# Reshaping a minibinder against holo-[acyl-carrier-protein] synthase

The binder covers a mostly helical surface of bacterial holo-[acyl-carrier-protein] synthase, where aromatic and aliphatic side chains lie among lysines and arginines, next to a glycine-rich loop. The 63-residue minibinder meets it with two helices and their connecting loop.

Target: MRIIGLGTDIVEISRIKAVLEKFSGRFHDRVYTEMELMLGESKSGHIAYYAGRWAAKEAAAKALGCGIGENCAFTDIEILNDDNGRPILTFSGAAAKFAESLNVSEVKLSISHENHYAVATVIICGEDN

Starting binder: QFYYGMSFKNREELYEQIREDFDELYSILKKMLENDPFYNEEILIKFTRKVLSEQYKPYLEKQ

Backbone model:
Amino acid sequence: MRIIGLGTDIVEISRIKAVLEKFSGRFHDRVYTEMELMLGESKSGHIAYYAGRWAAKEAAAKALGCGIGENCAFTDIEILNDDNGRPILTFSGAAAKFAESLNVSEVKLSISHENHYAVATVIICGEDN
Amino acid sequence: QFYYGMSFKNREELYEQIREDFDELYSILKKMLENDPFYNEEILIKFTRKVLSEQYKPYLEKQ
């Protein structure tokens, strides 16, 4: 097991709030998956939820070594929860193909927030053959 | 769910709103992304444009 990459990102929650309030559905659809949007509707602190997922997606793209772009769109990264409420990150589309080319086998994610900021850290692990 | 509806008196008013929205959205996204070591302004411009094109597409098609 090797660490392929590490990424962290911090975002000001008020910036996410501003975008969501003015550009709502169109921004949502370009950043969040359908399942993330459905899960977010049930959250009482939904702005912080979306800010945390933004930070997590940025951190994941950094950990992959490509950033958000042609190899990794925001919607190629999905963060849902396990039965214990822990965030679980998976790749799809172009990002899954890119991760596969790096022999990614495991992704670790942690998200935290307070009143003003959300922060996420992603560690991408793989098998080296 | 918040419904975002707009009406425009003419095409010039529509394009002015698009320009204002581009500047605002781009500015906010840049602040969130500019210190990213993978930051790419062309990708940010393309992303900003995609968000706005979907937002205004119904109004452009009605004209």
């Amino acid at each position: 097991m090797r660490i392929i990459g590490l990424g962290t990102d911090i975002v000001e929650i008020s910036r996410i709030k501003a975008v969501l309030e003015k550009f709502s559905g169109r921004f949502h659809d370009r950043v969040y998956t359908e399942m993330e949007l459905m899960l977010g509707e049930s959250k009482s602190g939904h702005i912080a939820y979306y800010a945390g997922r933004w930070a997590a997606k940025e951190a994941a793209a950094k950990a992959l070594g490509c950033g958000i772009g042609e190899n990794c769109a925001f919607t190629d990264i999905e963060i849902l929860n396990d039965d214990n409420g822990r965030p679980i990150l998976t790749f799809s589309g172009a990002a899954a193909k890119f991760a596969e080319s790096l022999n990614v086998s495991e992704v670790k994610l942690s998200i935290s927030h307070e009143n003003h900021y959300a922060v996420a850290t992603v560690i991408i692990c793989g098998e080296d053959n | 769910q918040f419904y975002y509806g707009m009406s425009f008196k003419n095409r010039e008013e529509l394009y002015e709103q698009i320009r204002e929205d581009f500047d605002e959205l781009y500015s906010i996204l840049k602040k969130m992304l500019e210190n990213d070591p993978f930051y790419n302004e062309e990708i940010l411009i393309k992303f900003t444009r995609k968000v706005l094109s979907e937002q205004y597409k119904p109004y452009l098609e009605k004209q």

All structures here are models, and every effect on binding is computed rather than measured. Each round changes the running best, initially the starting binder, and is compared with it.

## Round 1: Ile28Thr and Leu33Ala

These changes to the first helix are predicted to impair binding severely. Ile28 lies against the target's Arg15 and Val19, and Leu33 against its Trp54 and Glu58, but the variant has no reliable pose. Both replacements remove nonpolar bulk, a likely cause. The starting binder stays.

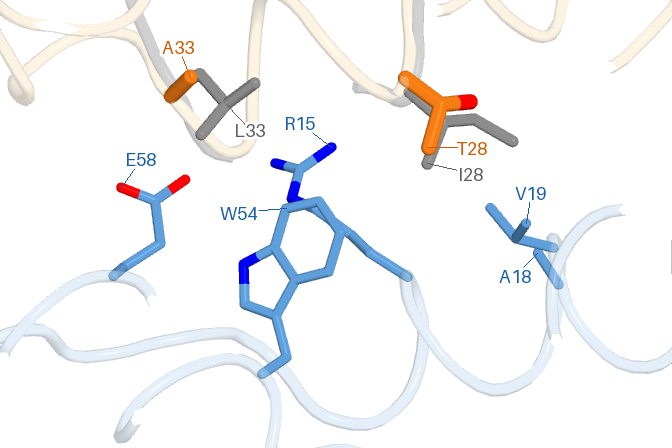
Ile28Thr and Leu33Ala overlaid on the earlier pose near target Arg15, Val19, Trp54 and Glu58, with old side chains gray, new ones orange and target residues blue. Only one of the repeated predictions is pictured each time, with dashes for its possible hydrogen bonds; the discussion ignores those that don't recur across predictions.

## Round 2: Phe2Asn and Tyr4Leu

This pair gives a better predicted binder and becomes the running best. In the N-terminal loop, Tyr4 only grazes target Arg26, while Phe2 and both replacements make no lasting contact. Binder Ile43 also loses touch with target Gly69. The contacts do not explain the gain.

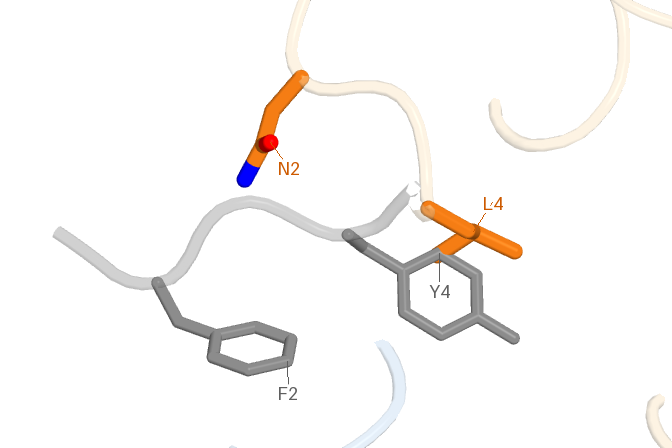
Phe2Asn and Tyr4Leu, with the old binder overlaid on the new pose and no target residue near enough to draw.

## Round 3: Glu24Asp and Val51Pro

Together these are predicted to destabilize the complex greatly, and are dropped. Glu24 forms a salt bridge with target Lys22, and Val51 rests on target Arg26, Phe27 and Arg30. The variant's placement is uncertain. Aspartate has less reach, and proline may disrupt the second helix.

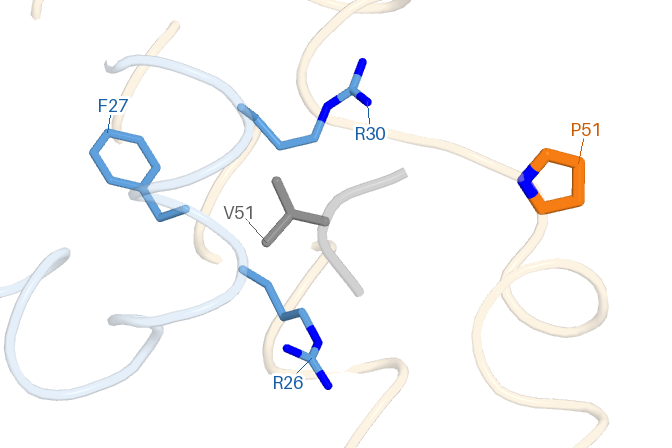
Val51Pro overlaid on the earlier pose beside target Arg26, Phe27 and Arg30.

## Round 4: Met32Leu and Glu54Leu

The result is a far poorer predicted binder, which is discarded. Met32 nestles among the target's Val11, Arg15, Ile16 and Trp54, while binder Glu54 makes a backbone hydrogen bond to target Arg26 and a salt bridge with Arg30. No dependable pose emerges. Branched leucine may fit badly in place of flexible methionine, and at position 54 it removes a charge.

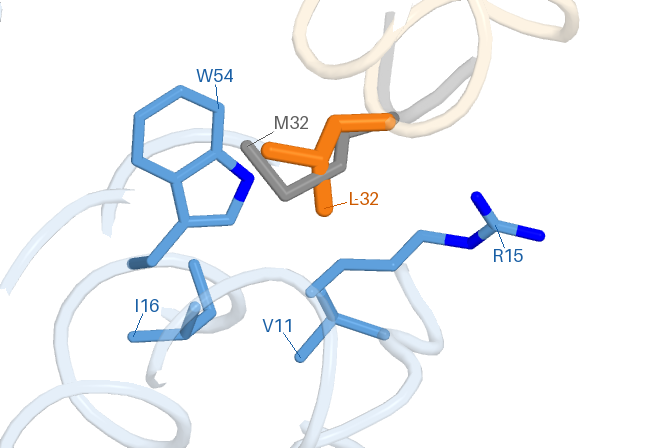
Met32Leu beside target Val11, Arg15, Ile16 and Trp54.

## Round 5: Leu25Lys

This single change is predicted to diminish binding sharply, so leucine stays. Leu25, in the first helix, presses against target Val19 and Phe23; with lysine, the binder cannot be placed with confidence. Burying a charge against these nonpolar groups is probably costly.

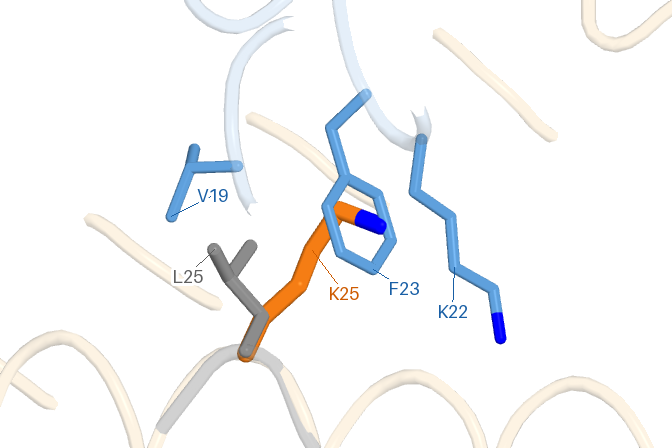
Leu25Lys overlaid on the earlier pose near target Val19, Lys22 and Phe23.

## Round 6: Ile28Gly and Phe47Tyr

These changes are predicted to be strongly deleterious and are not kept. The variant again lacks a trustworthy pose. Glycine removes the side chain covering target Arg15 and Val19, and tends to weaken helices. Tyrosine adds a hydroxyl where Phe47 sits among target Phe27, Arg30, Val31 and Phe74. Either could be responsible.

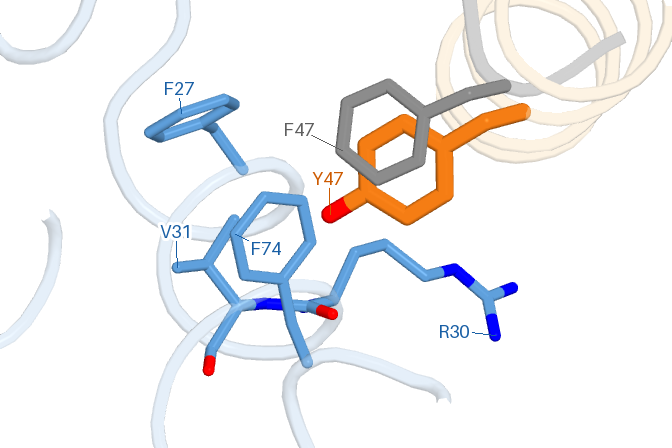
Phe47Tyr beside target Phe27, Arg30, Val31 and Phe74.

## Round 7: Val51Ile and Gln55Ile

Two isoleucines in the second helix are predicted to impair binding, leaving the running best unchanged. Ile51 keeps valine's partners, and Ile55 adds target Phe23 to glutamine's contact with Arg26. However, binder Phe47 loses target Phe27, and binder Glu54 loses its backbone hydrogen bond to Arg26. Extra bulk may shift the helix.

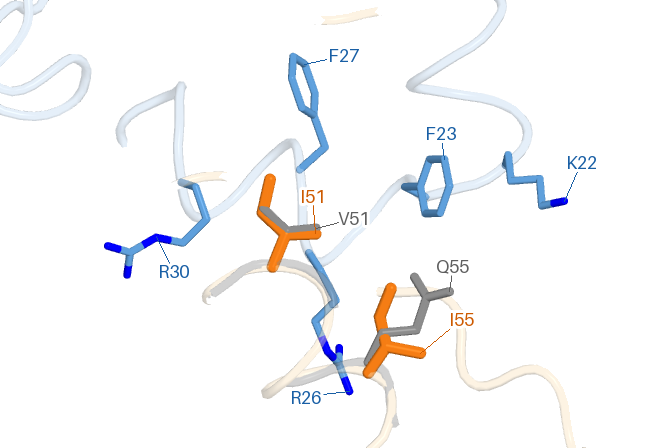
Val51Ile and Gln55Ile near target Phe23, Arg26, Phe27 and Arg30.

## Round 8: Glu24Gln and Leu29Ile

This variant is a poorer predicted binder and is set aside. Gln24 trades the salt bridge with target Lys22 for a hydrogen bond, while Ile29 touches target Phe27 just as leucine does. Binder Glu54 again loses its backbone hydrogen bond. Weaker attraction to Lys22 is one plausible explanation.

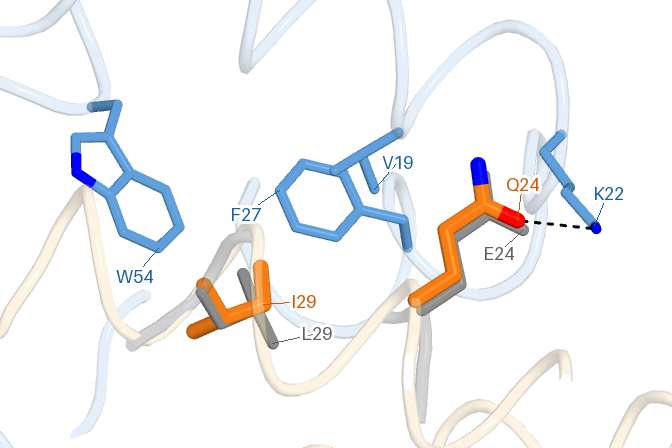
Glu24Gln and Leu29Ile near target Val19, Lys22, Phe27 and Trp54.

## Round 9: Gln1Tyr and Phe38Leu

The pair is predicted to diminish binding and is rejected. Gln1 has no persistent target contact, whereas Phe38, in the connecting loop, lies across target Lys62, Gly65, Cys66 and Gly67. The new pose is doubtful. A flat ring may cover the exposed glycine backbone better than leucine can.

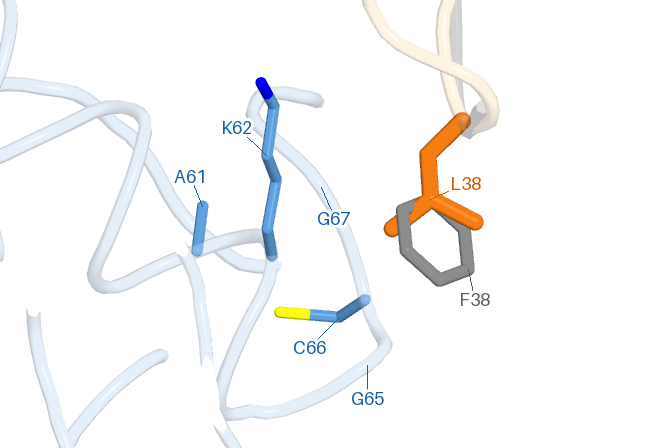
Phe38Leu beside target Lys62, Gly65, Cys66 and Gly67.

## Round 10: Asp36Ser

Serine here is predicted to boost binding and joins the running best. Asp36, in the connecting loop, touches target Lys62 but sits near the negatively charged Glu58. Neutral Ser36 only brushes Lys62. Relief of repulsion probably explains the gain, which comes even though binder Glu54 loses its salt bridge with target Arg30.

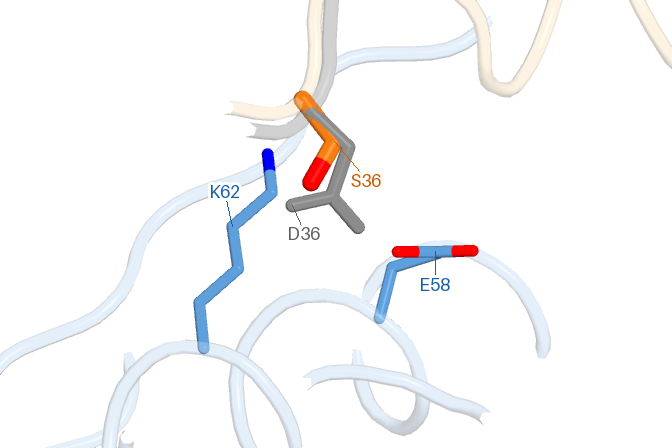
Asp36Ser beside target Glu58 and Lys62.

## Round 11: Tyr3Arg and Ile43Tyr

These changes are predicted to stabilize the complex, and both carry forward. Neither residue at position 3 holds a steady target contact. In the second helix, Ile43 reaches only target Gly69, whereas Tyr43 spans Ile68, Gly69 and Glu70. Broader coverage of that loop is the likelier source of the benefit.

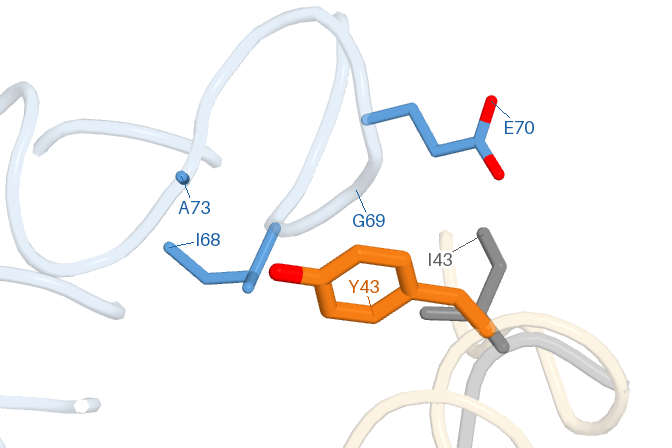
Ile43Tyr beside target Ile68, Gly69, Glu70 and Ala73.

## Round 12: Lys31Tyr and Phe47Gln

This combination makes a much poorer predicted binder, so neither change survives. Lys31 lies along target Arg15, and Phe47 fills the largely nonpolar site around target Phe27, Val31 and Phe74. The variant has no convincing pose. As in round 6, added polarity at position 47 is a suspect, though it is not isolated.

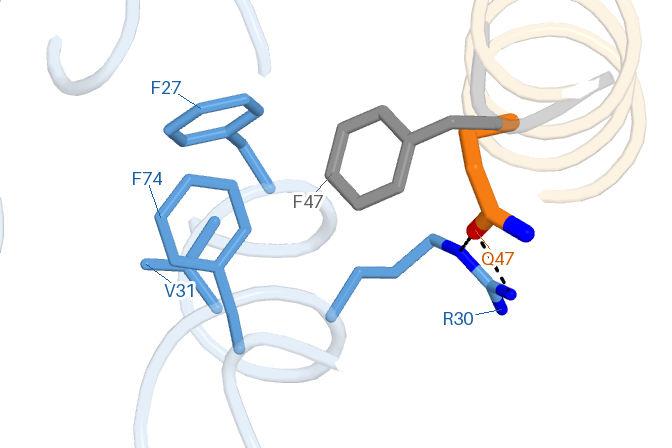
Phe47Gln beside target Phe27, Arg30, Val31 and Phe74.

## Round 13: Lys50Met and Glu54Asp

The predicted effect is neutral, and the running best stands. Met50 rests on target Arg30 as lysine does. Asp54 keeps glutamate's contact with target Arg26, adding a backbone hydrogen bond there and a salt bridge with Arg30. Such exposed polar interactions may gain little because water competes for them.

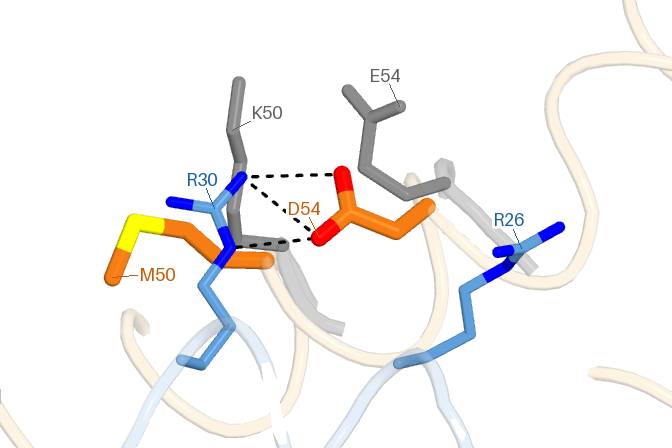
Lys50Met and Glu54Asp beside target Arg26 and Arg30.

## Round 14: Met32Phe and Glu54Asp

This pairing is predicted to be deleterious and is dropped. Phe32 retains methionine's partners, target Val11, Arg15, Ile16 and Trp54, and Asp54 behaves as in round 13. Since that round shows no net penalty, suspicion falls on the rigid ring, which may fit less comfortably than methionine.

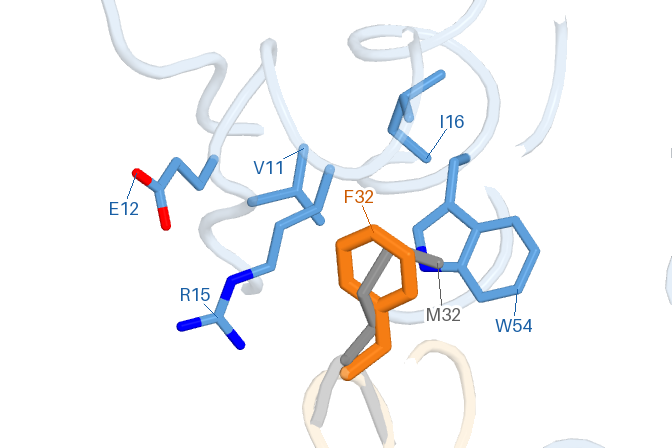
Met32Phe beside target Val11, Arg15, Ile16 and Trp54.

## Round 15: Ser36Asp and Tyr43Leu

These changes are predicted to destabilize the complex, so serine and tyrosine remain. Asp36 brings negative charge back near target Glu58. Leu43 merely skims target Ile68 and Gly69, and loses tyrosine's contact with Glu70. Both effects fit the interpretations of rounds 10 and 11.

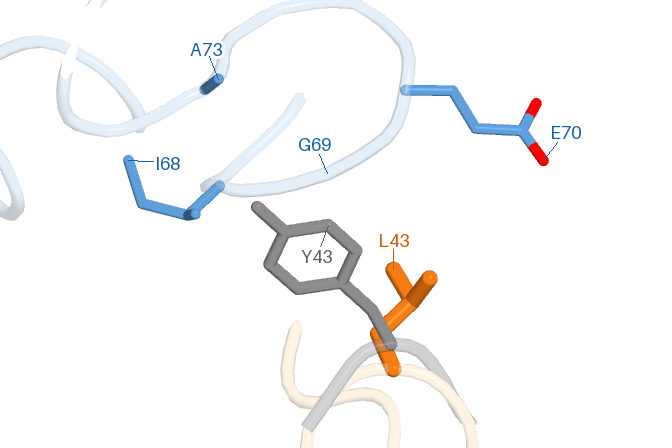
Tyr43Leu beside target Ile68, Gly69, Glu70 and Ala73.

## Round 16: Leu33Met and Gln55Ile

The pair is predicted to improve binding and becomes the running best. Met33 keeps leucine's contacts with target Trp54 and Glu58, and extends to Ile68 and Phe74. Ile55 adds target Phe23 alongside Arg26. Wider nonpolar packing probably helps, but Ile55 also appears in the poorer round 7 variant, so its own contribution is unclear.

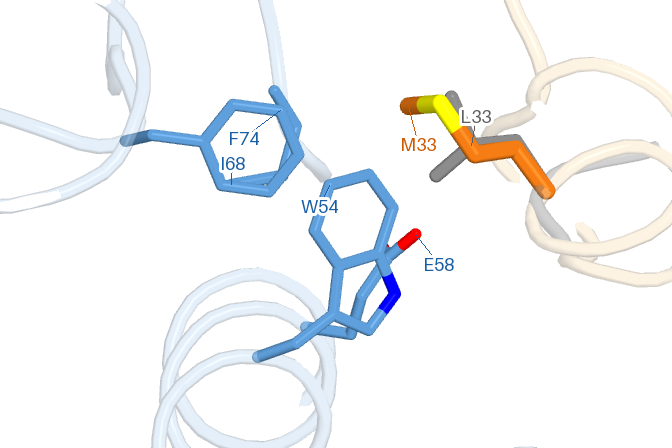
Leu33Met beside target Trp54, Glu58, Ile68 and Phe74.

## Round 17: Ile45Lys and Glu54Asp

Predicted binding is essentially unchanged, and the variant is not adopted. Position 45 has no stable target contact either way. Asp54 gains a salt bridge with target Arg30, and binder Lys46 gains one with target Glu70. These may be offset as binder Lys50 approaches the like-charged Arg30 and binder Leu52 leaves target Phe23.

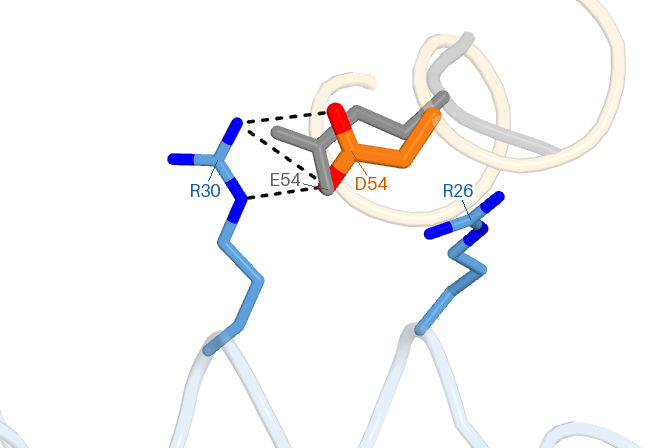
Glu54Asp beside target Arg26 and Arg30.

## Round 18: Glu54Asp and Gln63Leu

These changes are predicted to be neutral, so the running best holds. Neither residue at the binder's C-terminus engages the target steadily. The gains and losses of round 17 recur, and binder Arg3 now nears the like-charged target Lys22. Again, extra salt bridges bring no net advantage.

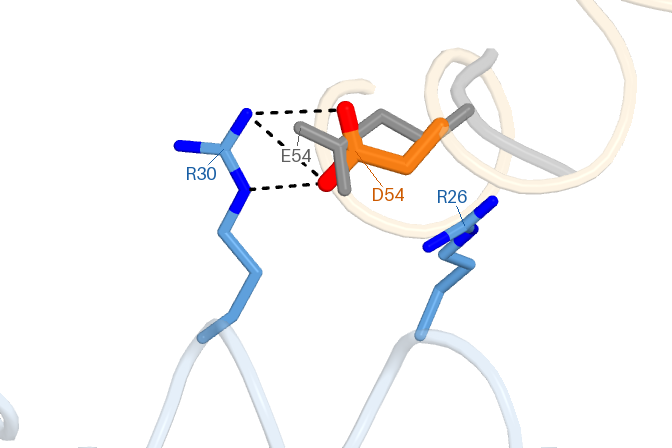
Glu54Asp next to target Arg26 and Arg30.

## The final design

The best design overall comes from round 16 and carries Phe2Asn, Tyr3Arg, Tyr4Leu, Leu33Met, Asp36Ser, Ile43Tyr and Gln55Ile. It is a far better predicted binder than the start, with a confidently modeled interface.

Final binder: QNRLGMSFKNREELYEQIREDFDELYSILKKMMENSPFYNEEYLIKFTRKVLSEIYKPYLEKQ

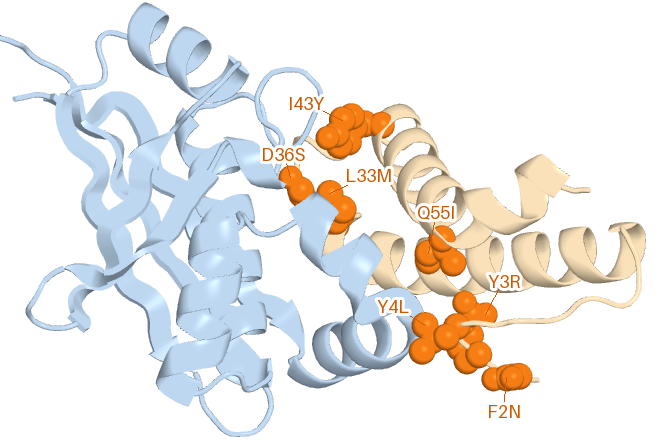
The final complex, with the target pale blue, the binder pale orange and side chains that differ from the start as orange spheres.

## What this target wants

The predictions favor a nonpolar face on the binder's first helix: Leu25 against target Val19 and Phe23, Ile28 against Arg15 and Val19, and Leu29 against Phe27 and Trp54. Flexible methionines at binder positions 32 and 33 appear to suit the area around target Trp54.

They also favor aromatic rings, with binder Phe38 and Tyr43 covering the glycine-rich loop and Phe47 meeting target Phe27 and Phe74. Compact Val51 and nonpolar Ile55 extend the second helix's packing. At the edges, the favored binder has Glu24 paired with target Lys22 and neutral serine at position 36.

The clearest things to avoid, each tested alone, are lysine at binder position 25 and aspartate at 36. Paired changes also caution against shrinking 28 or 33, adding polarity at 47, putting proline at 51, or replacing the rings at 38 and 43 with leucine. Additional salt bridges to target Arg30 offer no evident predicted benefit.